Engineer: The target is 50S ribosomal protein L29 from a Micrarchaeota archaeon: MAVIKKNELKEMSAKAAQAKIADLEKAILELHGEGKREKVKPLRRTIAKLKTHIGQVMASTGEKPKV

The starting design is an antibody Fv, numbered sequentially along each chain: VH: QVQLQQPGAELVKPGASVKLSCKASGYTFTDYIMHWVKQRPGRGLEWIGRINAGSGDTKYNEKFKSKATLTVDKPSSTAYMQLSSLTSEDSAVYYCARGQYDSESAFQYWGQGTTLTVSS VL: QAVVTQESALTTSPGETVTLTCRSSTGAITENHTLNWVQEKPDHLFTGLIGGISNRAPGVPARFSGSLIGDKAALTITGAQTEDEAIYFCALLHNYIWVFGGGTKLTVL

Predicted starting complex, target first:
Amino acid sequence: MAVIKKNELKEMSAKAAQAKIADLEKAILELHGEGKREKVKPLRRTIAKLKTHIGQVMASTGEKPKV
Amino acid sequence: QVQLQQPGAELVKPGASVKLSCKASGYTFTDYIMHWVKQRPGRGLEWIGRINAGSGDTKYNEKFKSKATLTVDKPSSTAYMQLSSLTSEDSAVYYCARGQYDSESAFQYWGQGTTLTVSS
Amino acid sequence: QAVVTQESALTTSPGETVTLTCRSSTGAITENHTLNWVQEKPDHLFTGLIGGISNRAPGVPARFSGSLIGDKAALTITGAQTEDEAIYFCALLHNYIWVFGGGTKLTVL
Repeated sequence: MAVIKKNELKEMSAKAAQAKIADLEKAILELHGEGKREKVKPLRRTIAKLKTHIGQVMASTGEKPKV
Repeated sequence: QVQLQQPGAELVKPGASVKLSCKASGYTFTDYIMHWVKQRPGRGLEWIGRINAGSGDTKYNEKFKSKATLTVDKPSSTAYMQLSSLTSEDSAVYYCARGQYDSESAFQYWGQGTTLTVSS
Repeated sequence: QAVVTQESALTTSPGETVTLTCRSSTGAITENHTLNWVQEKPDHLFTGLIGGISNRAPGVPARFSGSLIGDKAALTITGAQTEDEAIYFCALLHNYIWVFGGGTKLTVL
């Protein structure tokens, strides 16, 4: 089961994707604190998808590249 | 101030190609995304595609993928849209529009549009 | 394929508050969406009003505000003025493709 659905990702703003990344980073920290490191990899893969999506949304609007 | 200058009109024959220009001034051209939009009377607006003026990366509406080609000339700060195999359905006003990064806008600043007439 | 729907026409009077709406065929428009509002005045004079759901563009009068009302995006003009007579478009980013609504002709009498 994917952590985020493809259709949900298509509609997501850059701001919403950044907020989701923050939630997933918090979840990863909790998994490490509970000794459940084997469950982290799907969350990191989802974070990578969200970062790629943020770049595509910014490219679809007018985002000035950050230095 | 941001300005996007487009020629007012183009008259072309069916089957030909045309290259529409959009000359930018008042900002760093290569830092921004340029969008292209089609307007026909009573038909509203259609998004054609966009180009990153720095990287040249493009994205097209599928409807226009075989019709339109977007390019830039960095030294002249000019974006171009070439339309191929023209028919009467391509007669429209075509706009360039620039996004604004701090307001999440794709369509902040607009050119005045080029009226394309495809006539035999 | 997403379809974006707006009122065809609305009429208001100077000083009144009017709200224009924008609906997506793909579901509710939420704060997680990327949507723009654009104004067209006579002779093809276009300007961006709102980026995102509510981010007013620089130089746009404060009487223009963007919001969500139920499942729709909304553009509210608080204290409409005669120069606000124009066509208003919303545009929704769907799968990295912009989809425009049909536009709302606002008449101010």

How does it sit?

Analyst: Every structure and outcome here is a computed prediction, with no assay behind it. The light chain meets the target's K10, E11, S13 and A16, and its CDR-L3 also lies along the helix running through H53, Q56, V57, S60 and T61. The heavy chain takes the end of that helix and the loop beyond. Heavy-chain R50 and H35 hydrogen-bond to the target's backbone at A59 and T61, while heavy-chain D31 forms a salt bridge with target K64.

Engineer: The first trial is light-chain L93R, in CDR-L3. What happens?

Analyst: It ranks worse than the starting design, which remains the baseline. The leucine rests against the target's V57 and S60, whereas the arginine variant cannot be placed reliably. A long, charged side chain probably suits that partly hydrophobic helix surface poorly.

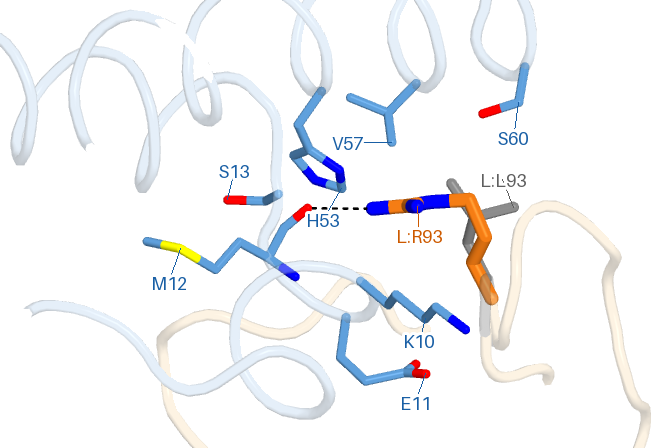
Light-chain L93R near target V57 and S60, with the old side chain in gray, the new one in orange and target residues in blue. Here and below, any dashes link polar atoms that lie close in one sampled model; the text counts only contacts that most of the models share.

Engineer: What about heavy-chain G99Q, in CDR-H3, with light-chain Y96I, in CDR-L3?

Analyst: Predicted affinity falls, and the binding pose becomes uncertain. The tyrosine hydrogen-bonds to target H53 and lies against H53 and Q56, and isoleucine has no hydroxyl for that bond. The glycine only grazes target T61 and G62, though glutamine might crowd that spot. Either change could be responsible.

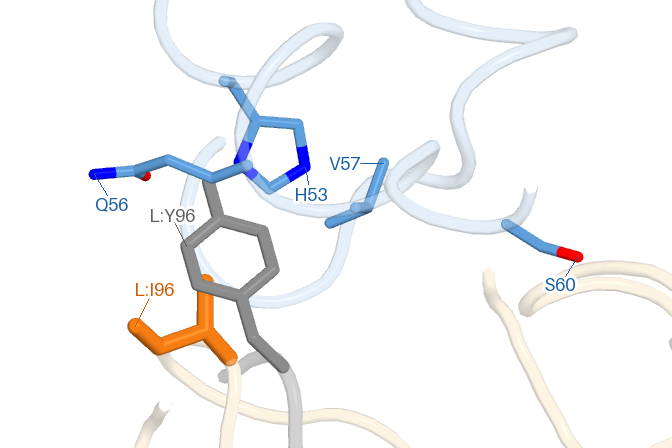
Light-chain Y96I beside target H53, Q56, V57 and S60.

Engineer: And light-chain Y96I with heavy-chain R50Y, in CDR-H2?

Analyst: This pair also ranks worse, with no dependable pose. It removes both the tyrosine that bonds to target H53 and the arginine that bonds to the backbone of target A59. Y96I is common to both pairs, but it never appears alone, so its share is unclear.

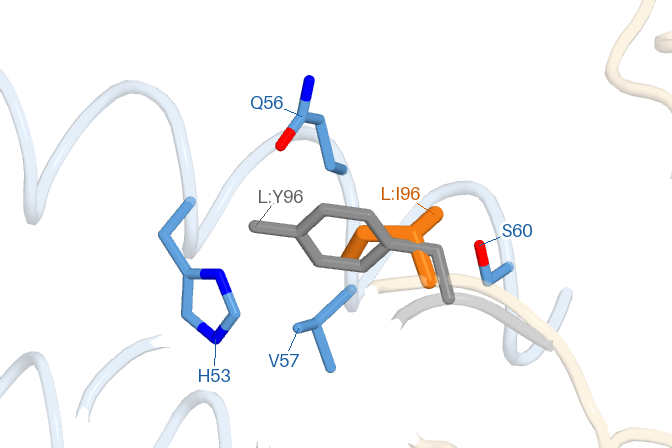
Light-chain Y96I with target H53 and Q56 and their helix neighbours V57 and S60.

Engineer: How does heavy-chain D31Y, in CDR-H1, fare?

Analyst: Predicted affinity falls. The aspartate pairs with the positive charge of target K64, which a neutral tyrosine cannot do. Losing that salt bridge is a plausible cause, although the variant's position is too uncertain to say what the ring touches.

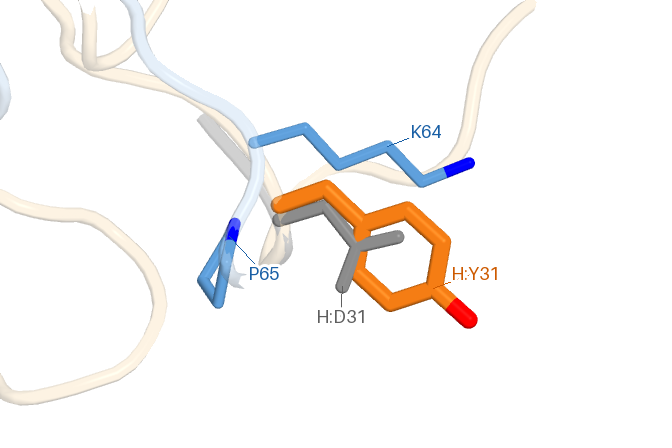
Heavy-chain D31Y near target K64 and P65, with the variant laid onto the earlier design's pose.

Engineer: Next are light-chain H33K, in CDR-L1, and light-chain L92K, in CDR-L3.

Analyst: Predicted affinity rises sharply, and the pair becomes the baseline. The histidine's hydrogen bond to target E11 gives way to a lysine salt bridge, with the close contact preserved. At position 92, a leucine that only brushes E11 becomes a lysine that also bridges to it. Elsewhere, light-chain T26 gains a hydrogen bond to E11, light-chain H94 settles against target K10, and heavy-chain N52 bonds to target E63. Positive charge around the glutamate likely explains the gain, but neither lysine can be credited separately.

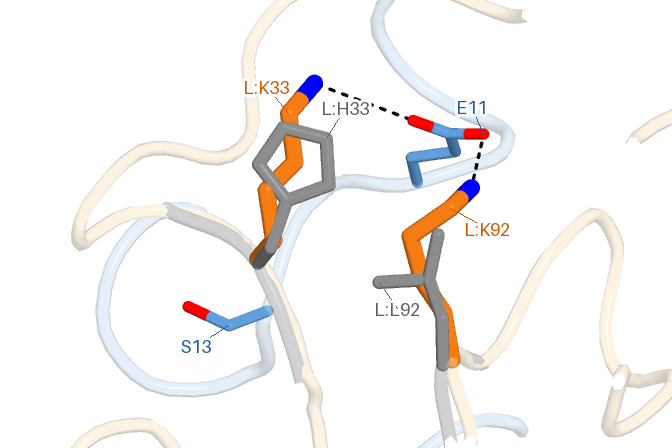
Light-chain H33K and L92K beside target E11 and S13.

Engineer: What do heavy-chain Y101M and S105N, both in CDR-H3, do to that baseline?

Analyst: The design ranks far worse. The tyrosine lies across target G62, E63 and K64, and the serine just skims T61 and G62. Neither replacement keeps a lasting contact, and heavy-chain I33 loses touch with target E63. A flexible methionine may be a poor substitute for a flat ring, though the asparagine could contribute too.

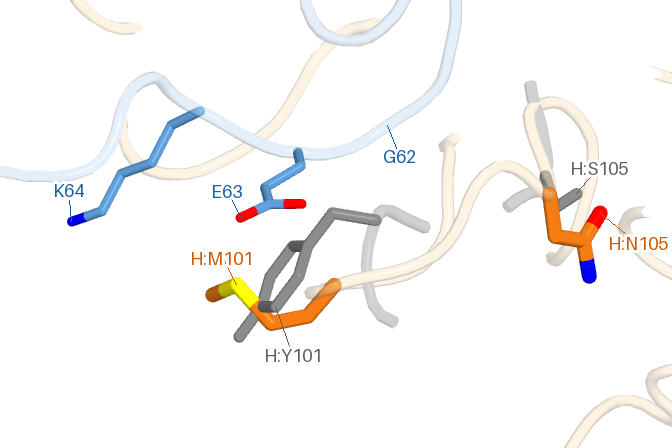
Heavy-chain Y101M and S105N near target G62, E63 and K64.

Engineer: And light-chain T34V, in CDR-L1?

Analyst: It ranks better and joins the baseline. The threonine makes only glancing contact with target E11, S13, V57 and T61. Valine has nearly the same shape, with a methyl in place of the hydroxyl, and it fits against S13. Heavy-chain E104 also gains a hydrogen bond to the backbone of target A14. The site seems to suit a small nonpolar group better than a hydroxyl with no partner on the target.

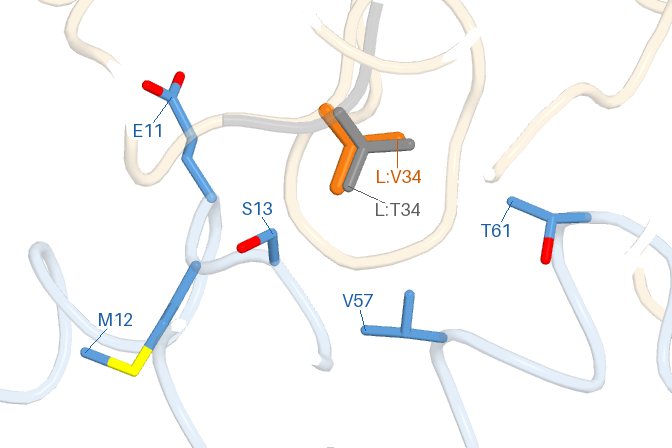
Light-chain T34V among target E11, M12, S13, V57 and T61.

Engineer: What comes of light-chain Y96E?

Analyst: Predicted affinity falls steeply. Glutamate still touches target Q56, but it loses both the hydrogen bond and the close contact that tyrosine makes with H53. As a lone change, it shows that this position matters, probably because the ring covers the helix while holding its hydroxyl within reach of the histidine.

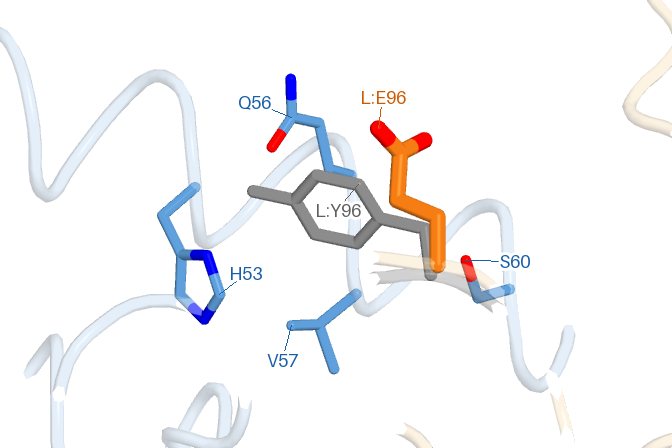
Light-chain Y96E facing target H53, Q56, V57 and S60.

Engineer: Now take heavy-chain D31R together with heavy-chain Y101L.

Analyst: That combination ranks far worse. The aspartate sits against target K64 and shares a backbone hydrogen bond with it, while the arginine bonds to T61 instead. The tyrosine spans target G62 through P65, but the leucine only grazes S60. Heavy-chain I33 loses T61 and E63, and heavy-chain N52 loses its bond to E63, although light-chain L93 gains contact with V57. The hold on the target's loop seems to slip, perhaps through repulsion between arginine and K64, loss of the ring, or both.

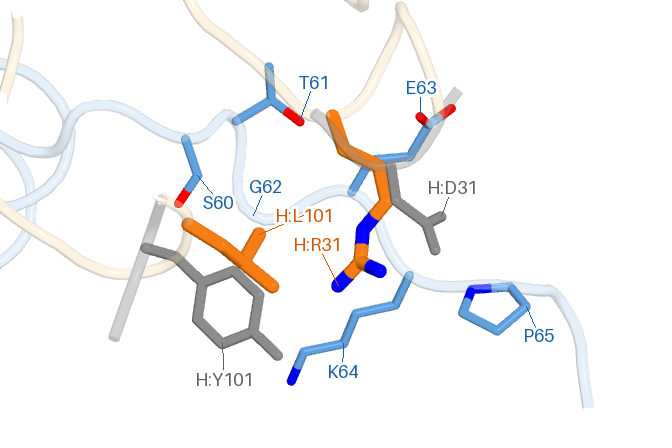
Heavy-chain D31R and Y101L along the target stretch from S60 to P65.

Engineer: How about heavy-chain Y101D with light-chain Y96H?

Analyst: Predicted affinity falls. Where the heavy-chain tyrosine covers target G62 through P65, aspartate hardly reaches E63, whose charge may repel it. The light-chain histidine touches and hydrogen-bonds to target Q56, but gives up the tyrosine's contacts with H53. Heavy-chain A106 gains contact with T61, and heavy-chain E104 loses its bond to A14. Both changed positions cover less of the target, so the cost cannot be assigned to one.

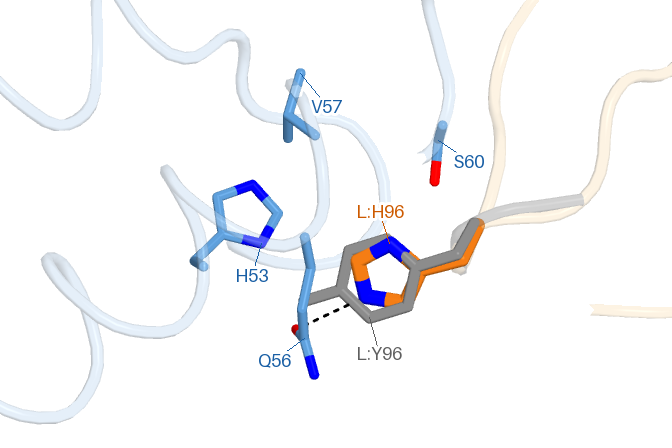
Light-chain Y96H alongside target H53, Q56, V57 and S60.

Engineer: What is the result for light-chain W98T, in CDR-L3?

Analyst: It ranks far worse than the baseline. The tryptophan hydrogen-bonds to the backbone of target S60 and leans on T61, while threonine keeps no consistent contact. Threonine can donate a hydrogen bond too, but it is presumably too short to deliver one there.

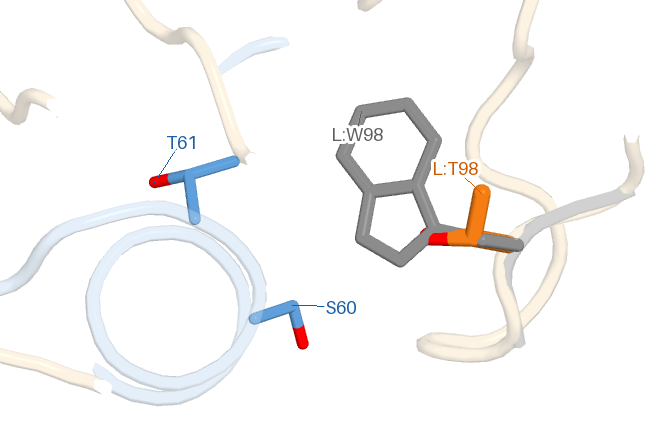
Light-chain W98T near target S60 and T61.

Engineer: And heavy-chain H35M, in CDR-H1?

Analyst: Predicted affinity falls. The histidine hydrogen-bonds to the backbone of target T61, and methionine merely rests against that residue. Heavy-chain I33 and N52 both lose target E63. Heavy-chain D31 trades its backbone bond with K64 for a salt bridge, and heavy-chain A106 gains T61, but the net result suggests that nonpolar contact cannot replace the histidine's bond.

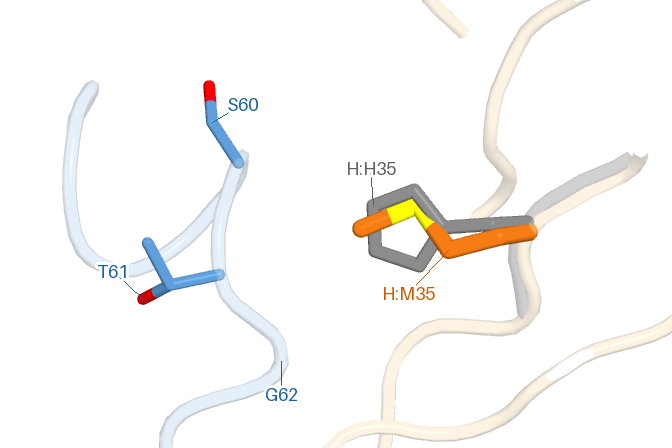
Heavy-chain H35M beside target S60, T61 and G62.

Engineer: What does heavy-chain R50Y do on its own?

Analyst: There is a large fall in predicted affinity. Tyrosine touches target A59 and S60, but lacks the arginine's hydrogen bond to the A59 backbone. Heavy-chain I33 loses A59 and E63, and heavy-chain D31 loses its backbone bond with K64, though heavy-chain A106 picks up T61. Arginine suits the exposed carbonyls at the end of a helix, and here it may also steady the neighbouring contacts.

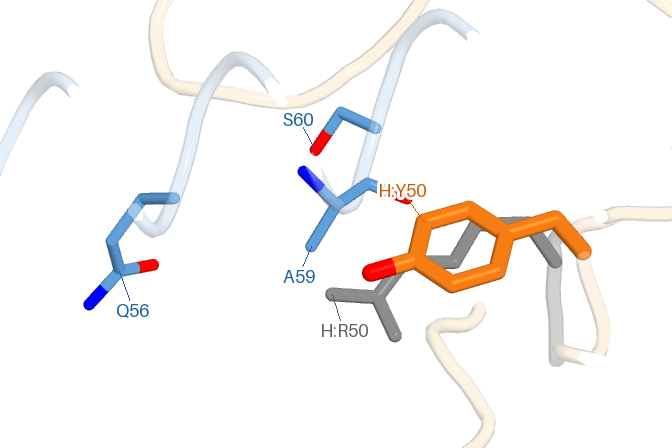
Heavy-chain R50Y next to target Q56, A59 and S60.

Engineer: What about heavy-chain Y101W?

Analyst: Predicted affinity rises, and the change enters the baseline. Tryptophan keeps the tyrosine's contacts with target E63, K64 and P65. It gives up G62, which now shares a backbone hydrogen bond with heavy-chain Q100. Heavy-chain D31 exchanges its backbone bond with K64 for a salt bridge, and heavy-chain E104 loses its bond to A14. A broad aromatic face appears to suit this loop, consistent with methionine, leucine and aspartate each losing most or all contact in their paired trials.

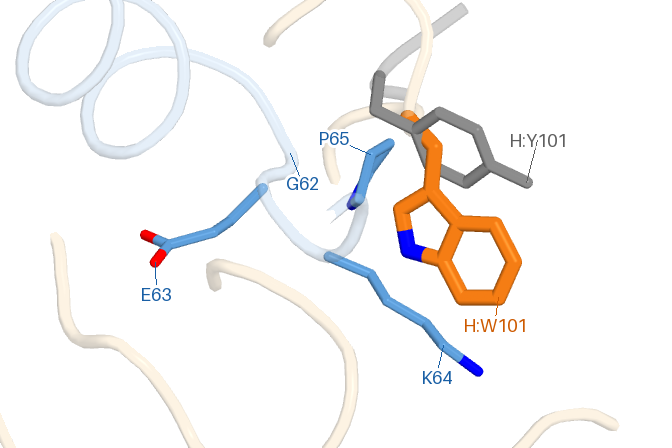
Heavy-chain Y101W against target G62, E63, K64 and P65.

Engineer: And heavy-chain I33Q, in CDR-H1?

Analyst: The variant ranks far worse. The isoleucine nestles against target A59, T61, G62 and E63 and shares a backbone hydrogen bond with G62. Glutamine keeps only the contact with A59 and G62. Heavy-chain N52 and Q100 lose their bonds to the target, and heavy-chain W101 loses P65. New contacts from heavy-chain D102 and A106 to T61 do not compensate. The compact, branched side chain probably seats the target's loop for its neighbours.

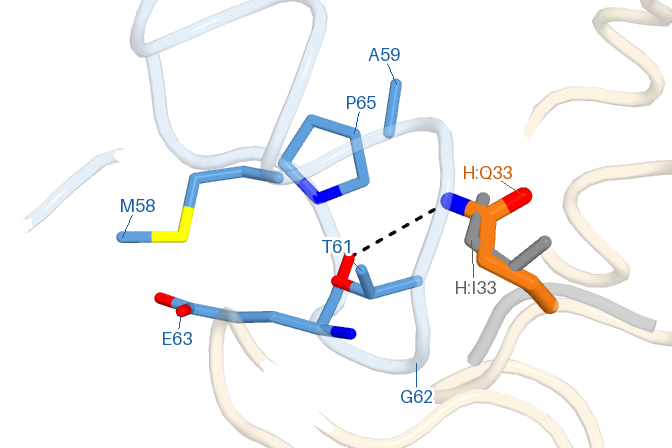
Heavy-chain I33Q amid target M58, A59, T61, G62, E63 and P65.

Engineer: Which design comes out best overall?

Analyst: The one carrying light-chain H33K, T34V and L92K with heavy-chain Y101W. It ranks far better than the start, and its interface is predicted with confidence.

Its sequence is: VH: QVQLQQPGAELVKPGASVKLSCKASGYTFTDYIMHWVKQRPGRGLEWIGRINAGSGDTKYNEKFKSKATLTVDKPSSTAYMQLSSLTSEDSAVYYCARGQWDSESAFQYWGQGTTLTVSS VL: QAVVTQESALTTSPGETVTLTCRSSTGAITENKVLNWVQEKPDHLFTGLIGGISNRAPGVPARFSGSLIGDKAALTITGAQTEDEAIYFCAKLHNYIWVFGGGTKLTVL

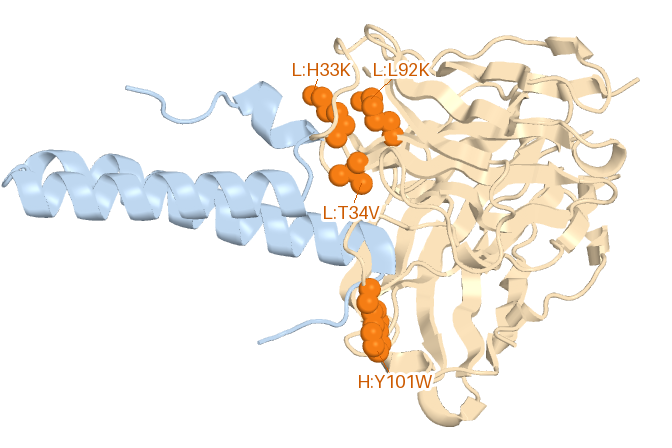
The whole final complex, with the target in pale blue, the binder in pale orange and the side chains that differ from the start as orange spheres.

Engineer: So what does this target want from a binder?

Analyst: Around target E11, the predictions favor positive charge, supplied by lysines at light-chain 33 and 92 together, with a small nonpolar valine at light-chain 34 against S13. Along the helix, they favor light-chain Y96 reaching H53, L93 resting on S60, and W98 bonding to the S60 backbone. At the helix end, they favor heavy-chain R50 and H35 as hydrogen-bond partners for the backbone of A59 and T61. The loop beyond is best served by a branched hydrophobic residue at heavy-chain 33, a large aromatic at heavy-chain 101, and an acid at heavy-chain 31 facing K64.

They argue against shrinking the contacting aromatics, putting arginine at light-chain 93 or glutamine at heavy-chain 33, removing the acid opposite K64, and trading a hydrogen bond to the backbone at the helix end for surface contact alone.